Editing a minibinder against a DUF86 domain-containing protein

The target is a DUF86 domain-containing protein from a Bacteroidales bacterium. Its site is a surface of helices and adjoining loops, where nonpolar side chains lie among charged ones.

Target sequence: MREIVRDIDRLRHILEQIDLLTDLLPTLSYDSLDKDRVRYYGVVKMIEIIGEAAYKLTDEFVDIHGEVPWKVIRGMRHYLVHEYYQVSKEGLWDTLTVDLPELRPFIVKYINELTDK

The 68-residue starting minibinder: MVEEAIRKLEELIEEVEPYVDLSPEVYEALESILRQIAEGAENFSEEMAAKARRYYRWGRLWLLLVRQ

Computed backbone of the complex, before any changes:
Amino acid sequence: MREIVRDIDRLRHILEQIDLLTDLLPTLSYDSLDKDRVRYYGVVKMIEIIGEAAYKLTDEFVDIHGEVPWKVIRGMRHYLVHEYYQVSKEGLWDTLTVDLPELRPFIVKYINELTDK
Amino acid sequence: MVEEAIRKLEELIEEVEPYVDLSPEVYEALESILRQIAEGAENFSEEMAAKARRYYRWGRLWLLLVRQ
Repeated sequence: MREIVRDIDRLRHILEQIDLLTDLLPTLSYDSLDKDRVRYYGVVKMIEIIGEAAYKLTDEFVDIHGEVPWKVIRGMRHYLVHEYYQVSKEGLWDTLTVDLPELRPFIVKYINELTDK
Repeated sequence: MVEEAIRKLEELIEEVEPYVDLSPEVYEALESILRQIAEGAENFSEEMAAKARRYYRWGRLWLLLVRQ
């Protein structure tokens, strides 16, 4: 299906953002996360891209893979675009250090499933 | 119980997701649902507890991002 190819592309976009954020993480700390505005906006933007890519996954894919809270993750795409100068440090730090690393193996698994049939 | 709270979280987020400003009552409802998920996670299988924890943390992030 052409929908399967689109889901693979979206999952690869998500993986790319996770890996960029993972590479950036050693340069960050909870206390410094919002001190460099350019870096801070970059972190926020990468998370927004993850939310947008999740939004563009097919409903069929999302409904089958409920172990990941796709519908909650999709919702994040709106709020990062509209009002980004008061994003919670606690939330961003937890996302960077816990939630994205825990999401990554699911993304790899799903890409493999879709590419292997 | 926890599966119902997860369903309620998904439904409420999808309903209010188009709106920028959420009422205090919506915030309180989200907090209550997240609490039910956190409390329920301790009483189920390891697999269900892990799923509930993921919903809790992503739901918590979503709520923190919109609260300001």

Every structure and binding outcome described here comes from computation, not experiment. Each variant is made from, and compared with, the parent sequence, meaning the best design so far. Edits always refer to binder residues.

1. Problem: What do E10K in helix 1 and Y55F in helix 3 do to the starting design? Solution: The predicted effect is strongly negative. E10K puts a positive charge beside target K71, while Y55F removes the hydroxyl that can hydrogen-bond to the backbone of target G66. Either could hurt, but the variant cannot be placed reliably on the target.

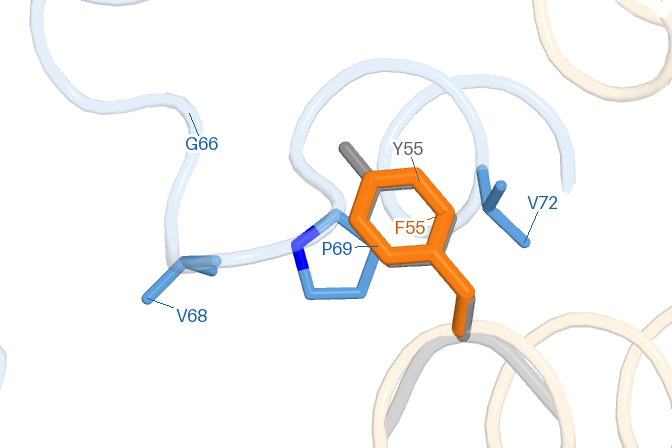
Y55F near target G66, V68 and P69, with the old side chain gray, the new one orange and target residues blue. In every panel, a dashed line is a polar contact in that particular model; the text goes by what most predictions agree on, which may be fewer bonds.

2. Problem: How do R54Y, Y55V and W58T, all in helix 3, fare? Solution: They underperform badly in silico. The original arginine and tyrosine hydrogen-bond to the target backbone, and the tryptophan lies against target P69, I73, M76, D99 and L100. No dependable complex emerges, perhaps because valine and threonine leave too much of this surface uncovered.

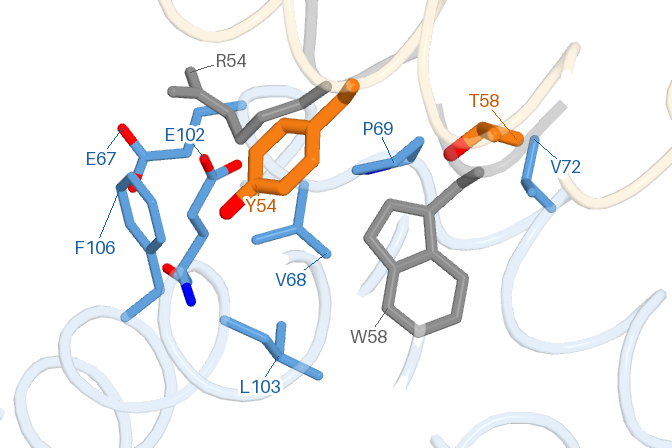
W58T and R54Y beside target E67, P69 and F106.

3. Problem: What happens with R57Y and W58I? Solution: This variant is expected to be a much weaker binder. Tyrosine cannot replace the arginine's salt bridge to target D99, and isoleucine lacks tryptophan's broad ring. Both are plausible costs, though the new contacts are uncertain.

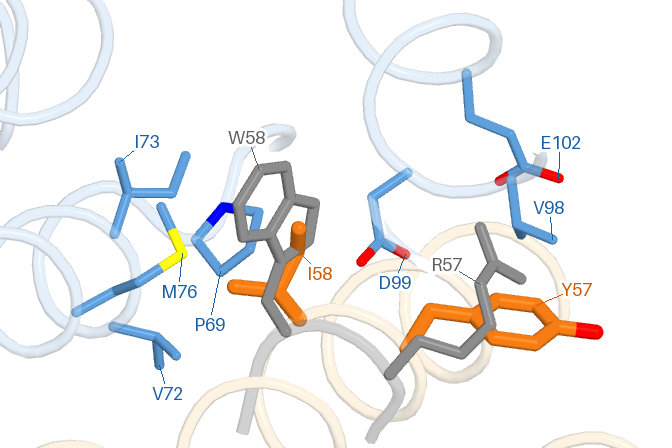
W58I and R57Y near target I73, V98 and D99.

4. Problem: What about R57T and W58M at the same positions? Solution: The predicted effect is again very negative, with no trustworthy binding arrangement. Threonine also forfeits the charge pairing with target D99, and flexible methionine may be a poor substitute for a flat aromatic surface.

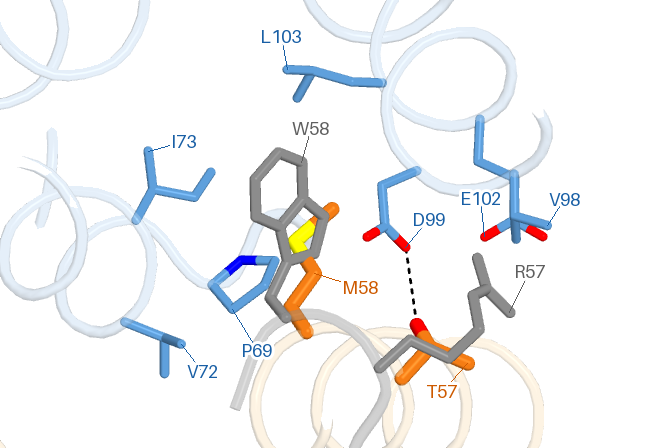
W58M and R57T with target P69, I73 and D99.

5. Problem: How does helix 3 respond to R54E and G59V? Solution: The variant falls far short in silico, and its position is unresolved. Binder R54 hydrogen-bonds to the backbone of target E67 and touches target F106, so glutamate would bring like charges together. Valine may also crowd target V72, which the glycine only grazes.

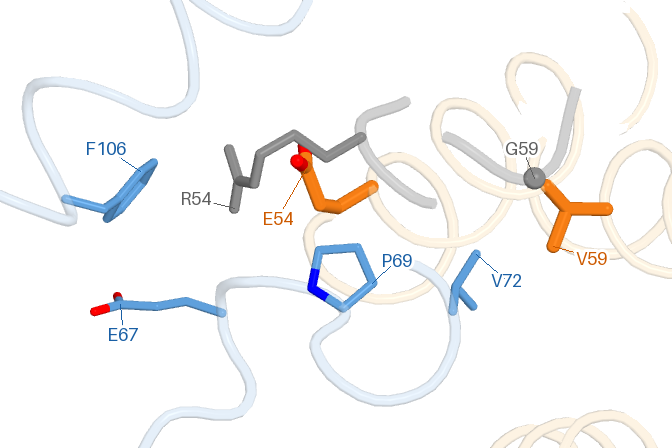
R54E and G59V near target E67, V72 and F106.

6. Problem: What follows from the loop edit E17Y with G59E and L65N in helix 3? Solution: Much weaker binding is predicted. The edits give up a salt bridge to target R77 and put polar asparagine where leucine meets nonpolar target M76, L80 and V87. Without a reliable model of the complex, these remain suspected causes.

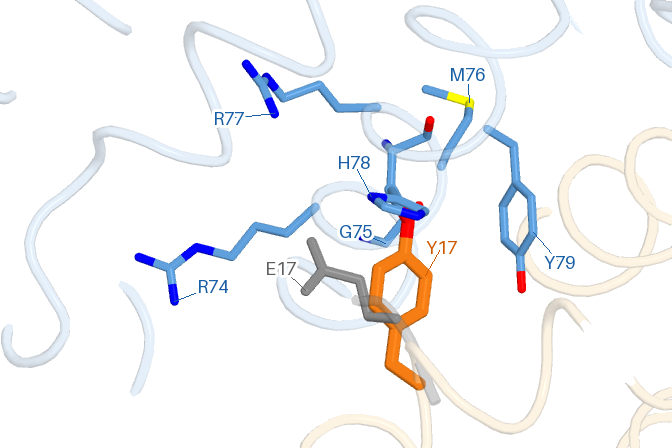
E17Y beside target R77, H78 and Y79.

7. Problem: How do R54K and Y55T compare with the parent sequence? Solution: They underperform in silico. Lysine touches target P69 and F106, but threonine scarcely reaches the target, and both positions lose their hydrogen bonds to its backbone. The binder shifts, suggesting that the original pair helps hold it in place.

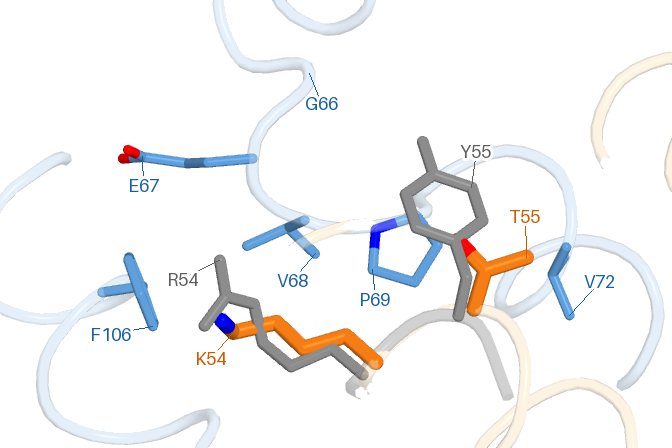
R54K and Y55T near target G66, E67 and P69.

8. Problem: What is the effect of E17D with R54F? Solution: The predicted effect is neutral, so the parent sequence stays. The shorter aspartate loses the bonds to target R77, H78 and Y79, while phenylalanine trades a hydrogen bond for wider packing against target V68, P69, E102, L103 and F106. Gain and loss may cancel.

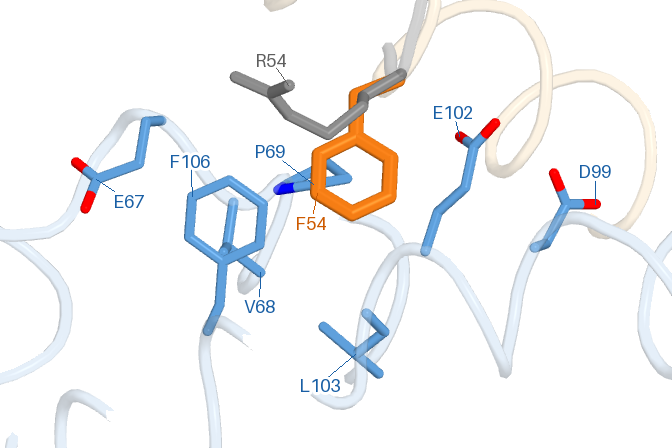
R54F among target P69, L103 and F106.

9. Problem: What do R54L and G59A bring? Solution: A weaker binder is expected, with no clear placement on the target. Leucine's side chain cannot hydrogen-bond to target E67, and even alanine's methyl group might fit poorly near target V72.

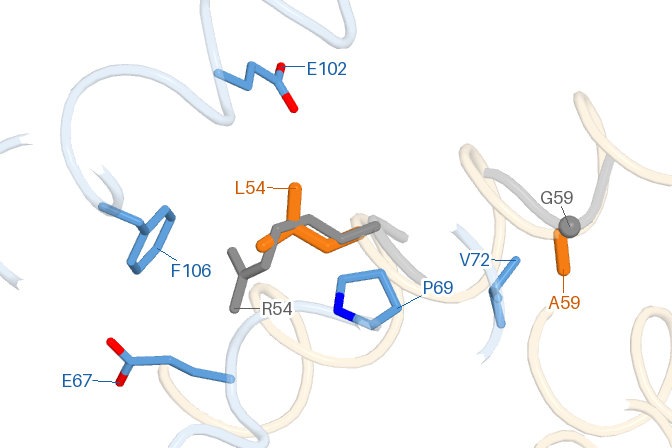
R54L and G59A with target E67, V72 and F106.

10. Problem: How does the combination L9N, E17L and R54N perform? Solution: It underperforms severely in silico. L9N makes a helix 1 contact with target V72 polar, E17L removes the charge facing target R77, and R54N shortens the reach toward target E67. The modelled complex is too uncertain to show which matters.

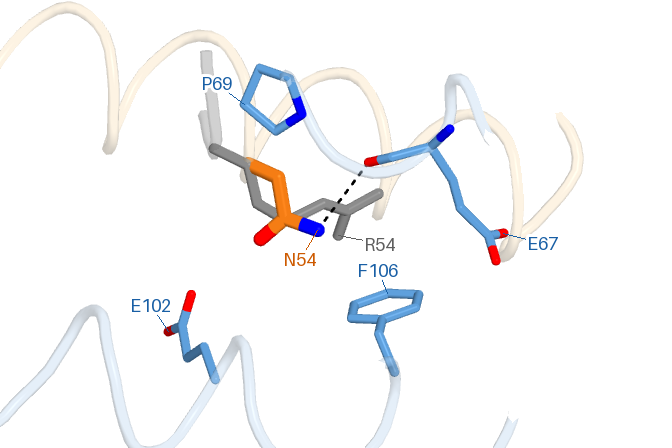
R54N near target E67, P69 and F106.

11. Problem: What comes of P18K in the loop with R53F and W62F in helix 3? Solution: Predicted binding is essentially unchanged, and the edits are not kept. Binder positions 18 and 53 make no lasting target contact before or after. Phenylalanine at 62 preserves the packing against target G75, M76 and Y79, so the smaller ring seems adequate here.

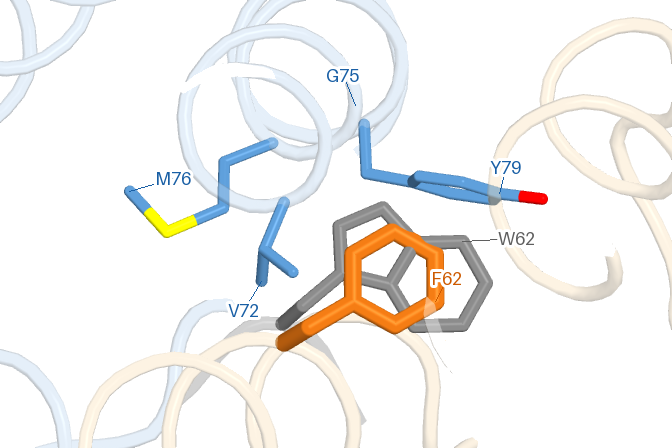
W62F beside target G75, M76 and Y79.

12. Problem: What do L61F and L64Q in helix 3 do? Solution: The predicted effect is strongly positive, and this variant becomes the parent sequence. Phenylalanine keeps leucine's contacts with target M76, G91 and T95 and adds target V87 and L92, probably filling a nonpolar hollow more fully. Glutamine rests against target S88, which the old leucine only brushed. Although binder E17 loses its salt bridge, the pair comes out ahead, and neither edit can be credited alone.

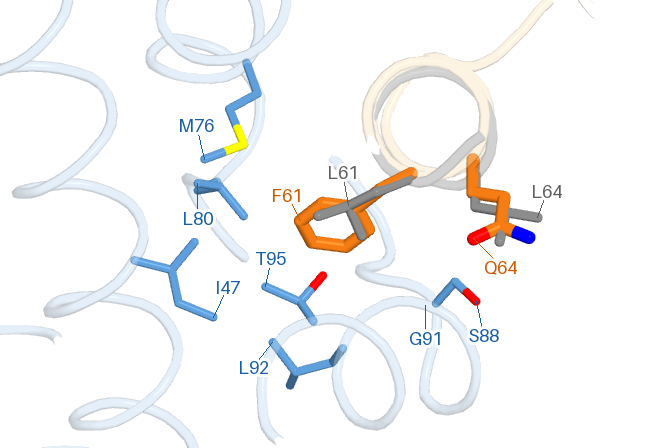
L61F and L64Q near target M76, S88, G91 and L92.

13. Problem: How do E10N and I13V in helix 1 fare alongside W58F? Solution: The variant outperforms the parent sequence in silico, and all three edits carry forward. Asparagine still touches target K71, and valine target V72, while binder E14 regains its packing and forms a salt bridge with target K71. Phenylalanine keeps target P69, I73 and D99, gives up M76, T95 and L100, and reaches L103. An aromatic ring may preserve a fit that threonine, isoleucine and methionine cannot, though each comes with other edits.

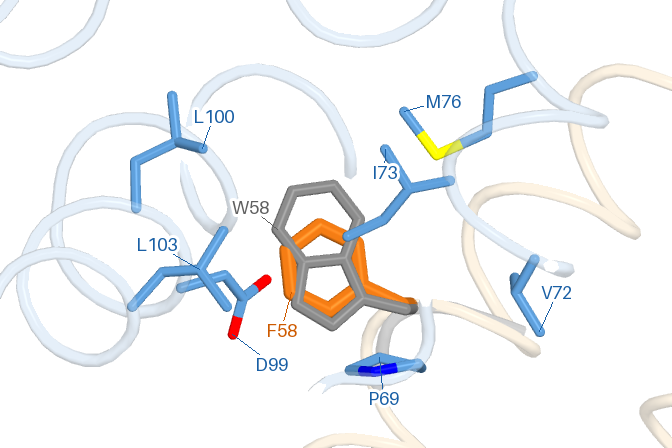
W58F among target P69, I73, D99 and L103.

14. Problem: What happens with L22H in the loop and Y27F in helix 2? Solution: The variant is expected to be a far weaker binder. Neither original residue touches the target steadily. Histidine gains a hydrogen bond to target Y79, while binder P18 and Y19 lose their hold on target H78. These contacts do not explain so large a drop; the binder's own fold may be disturbed.

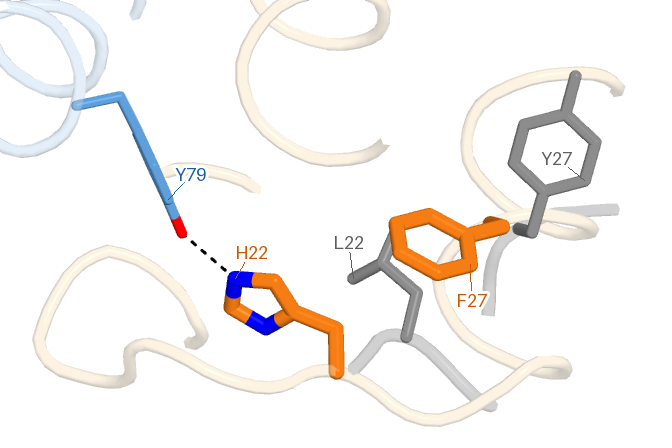
L22H and Y27F with target Y79.

15. Problem: What results from pairing Y55H with W62F? Solution: The predicted effect is negative. Binder Y55 now hydrogen-bonds to the backbone of target G66 and V68, whereas histidine only touches target P69. Phenylalanine retains tryptophan's contacts and adds target Y79, making the lost tyrosine the likelier cause.

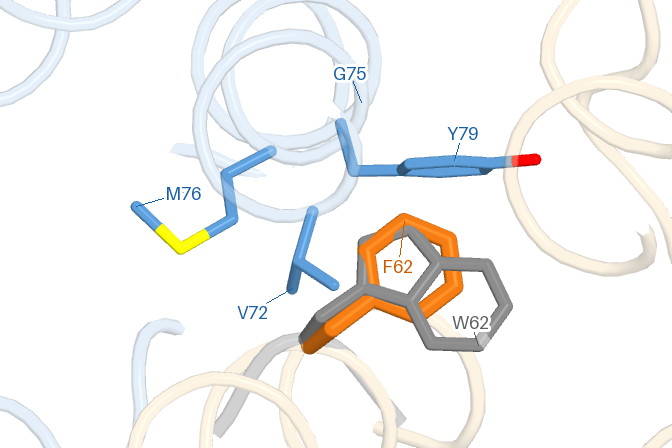
W62F near target V72, G75, M76 and Y79.

16. Problem: How does Y55H do with E17V? Solution: This pair underperforms heavily in silico. Valine packs against target H78 and makes backbone hydrogen bonds to target H78 and Y79, where glutamate had little contact. That apparently cannot offset histidine's missing bonds to target G66 and V68 and the loss of the binder's P18 and Y19 contacts with target H78.

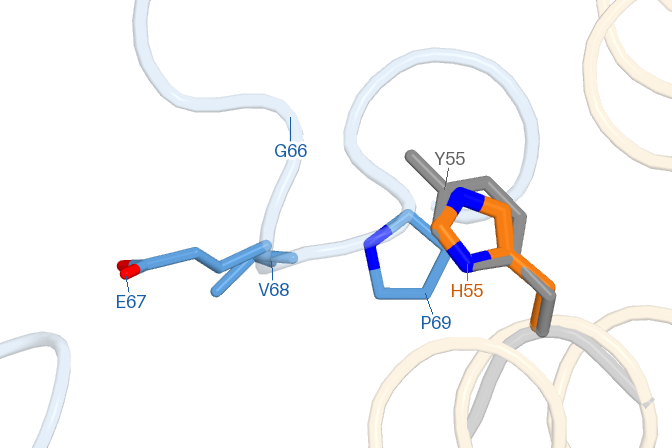
Y55H beside target G66, V68 and P69.

17. Problem: What is predicted for the loop edit Y19Q with Y55H? Solution: A much weaker binder is expected. Binder position 19 swaps its hydrogen bond to the backbone of target H78 for one with target Y79, and histidine again keeps only target P69. Losing both tyrosines may loosen two separate anchors.

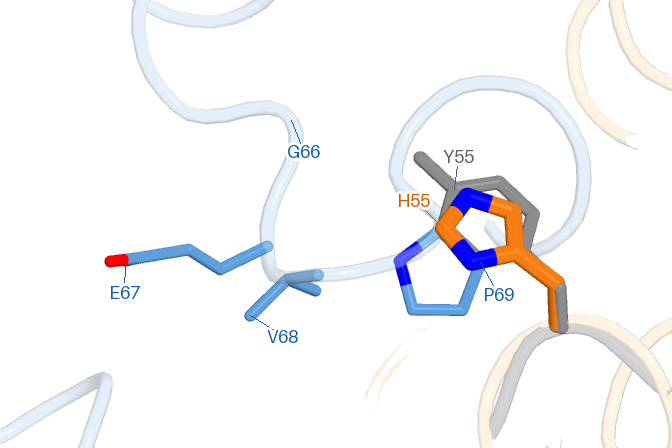
Y55H with target G66, E67, V68 and P69.

18. Problem: What do E17V, W62F and V66A do together? Solution: Their predicted effect is negative. Valine gains contact with target G75 and H78, phenylalanine keeps the old packing, and alanine still touches target Y79. The edited contacts offer little explanation, though binder Y19 loses its hydrogen bond to target H78.

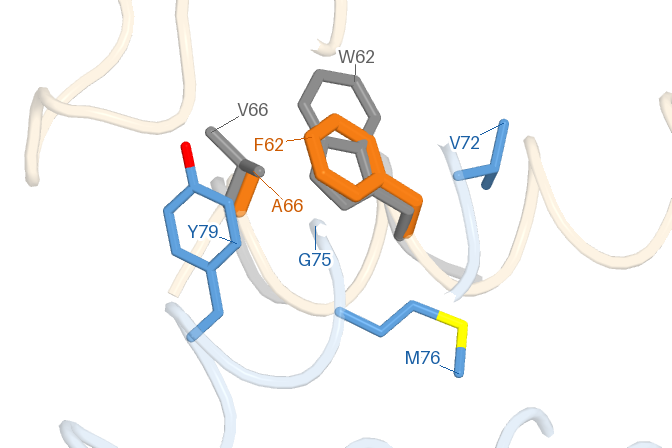
W62F and V66A near target M76 and Y79.

The best design is variant 13, which carries E10N, I13V, W58F, L61F and L64Q. It far outperforms the starting design in silico, and its interface is modelled with confidence.

Final sequence: MVEEAIRKLNELVEEVEPYVDLSPEVYEALESILRQIAEGAENFSEEMAAKARRYYRFGRFWLQLVRQ

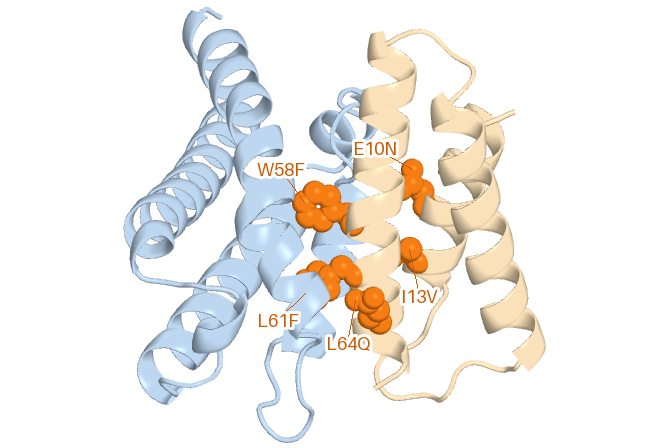
The whole final complex, with the target pale blue, the binder pale orange and side chains that differ from the start as orange spheres.

For this target, the predictions favor a nonpolar, aromatic face on binder helix 3: F58 against target P69, I73 and L103, F61 against target M76, V87 and L92, and W62 and L65 around target M76. Binder L9 and V13 add nonpolar cover for target V72.

Around that core, they favor polar anchors. Binder Y55 and R54 bond to the backbone of target residues 66 to 68, binder R57 pairs with target D94 and D99, and binder E14 with target K71. Binder Q64 hydrogen-bonds to target S88, and binder Y19 to the backbone of target H78.

The predictions disfavor variants that replace binder Y55 or R57, put a nonaromatic residue at 58, enlarge G59, or make L9 or L65 polar, and new loop contacts are no benefit when the Y19 bond is lost. Because every variant combines edits, these preferences for single positions are inferences.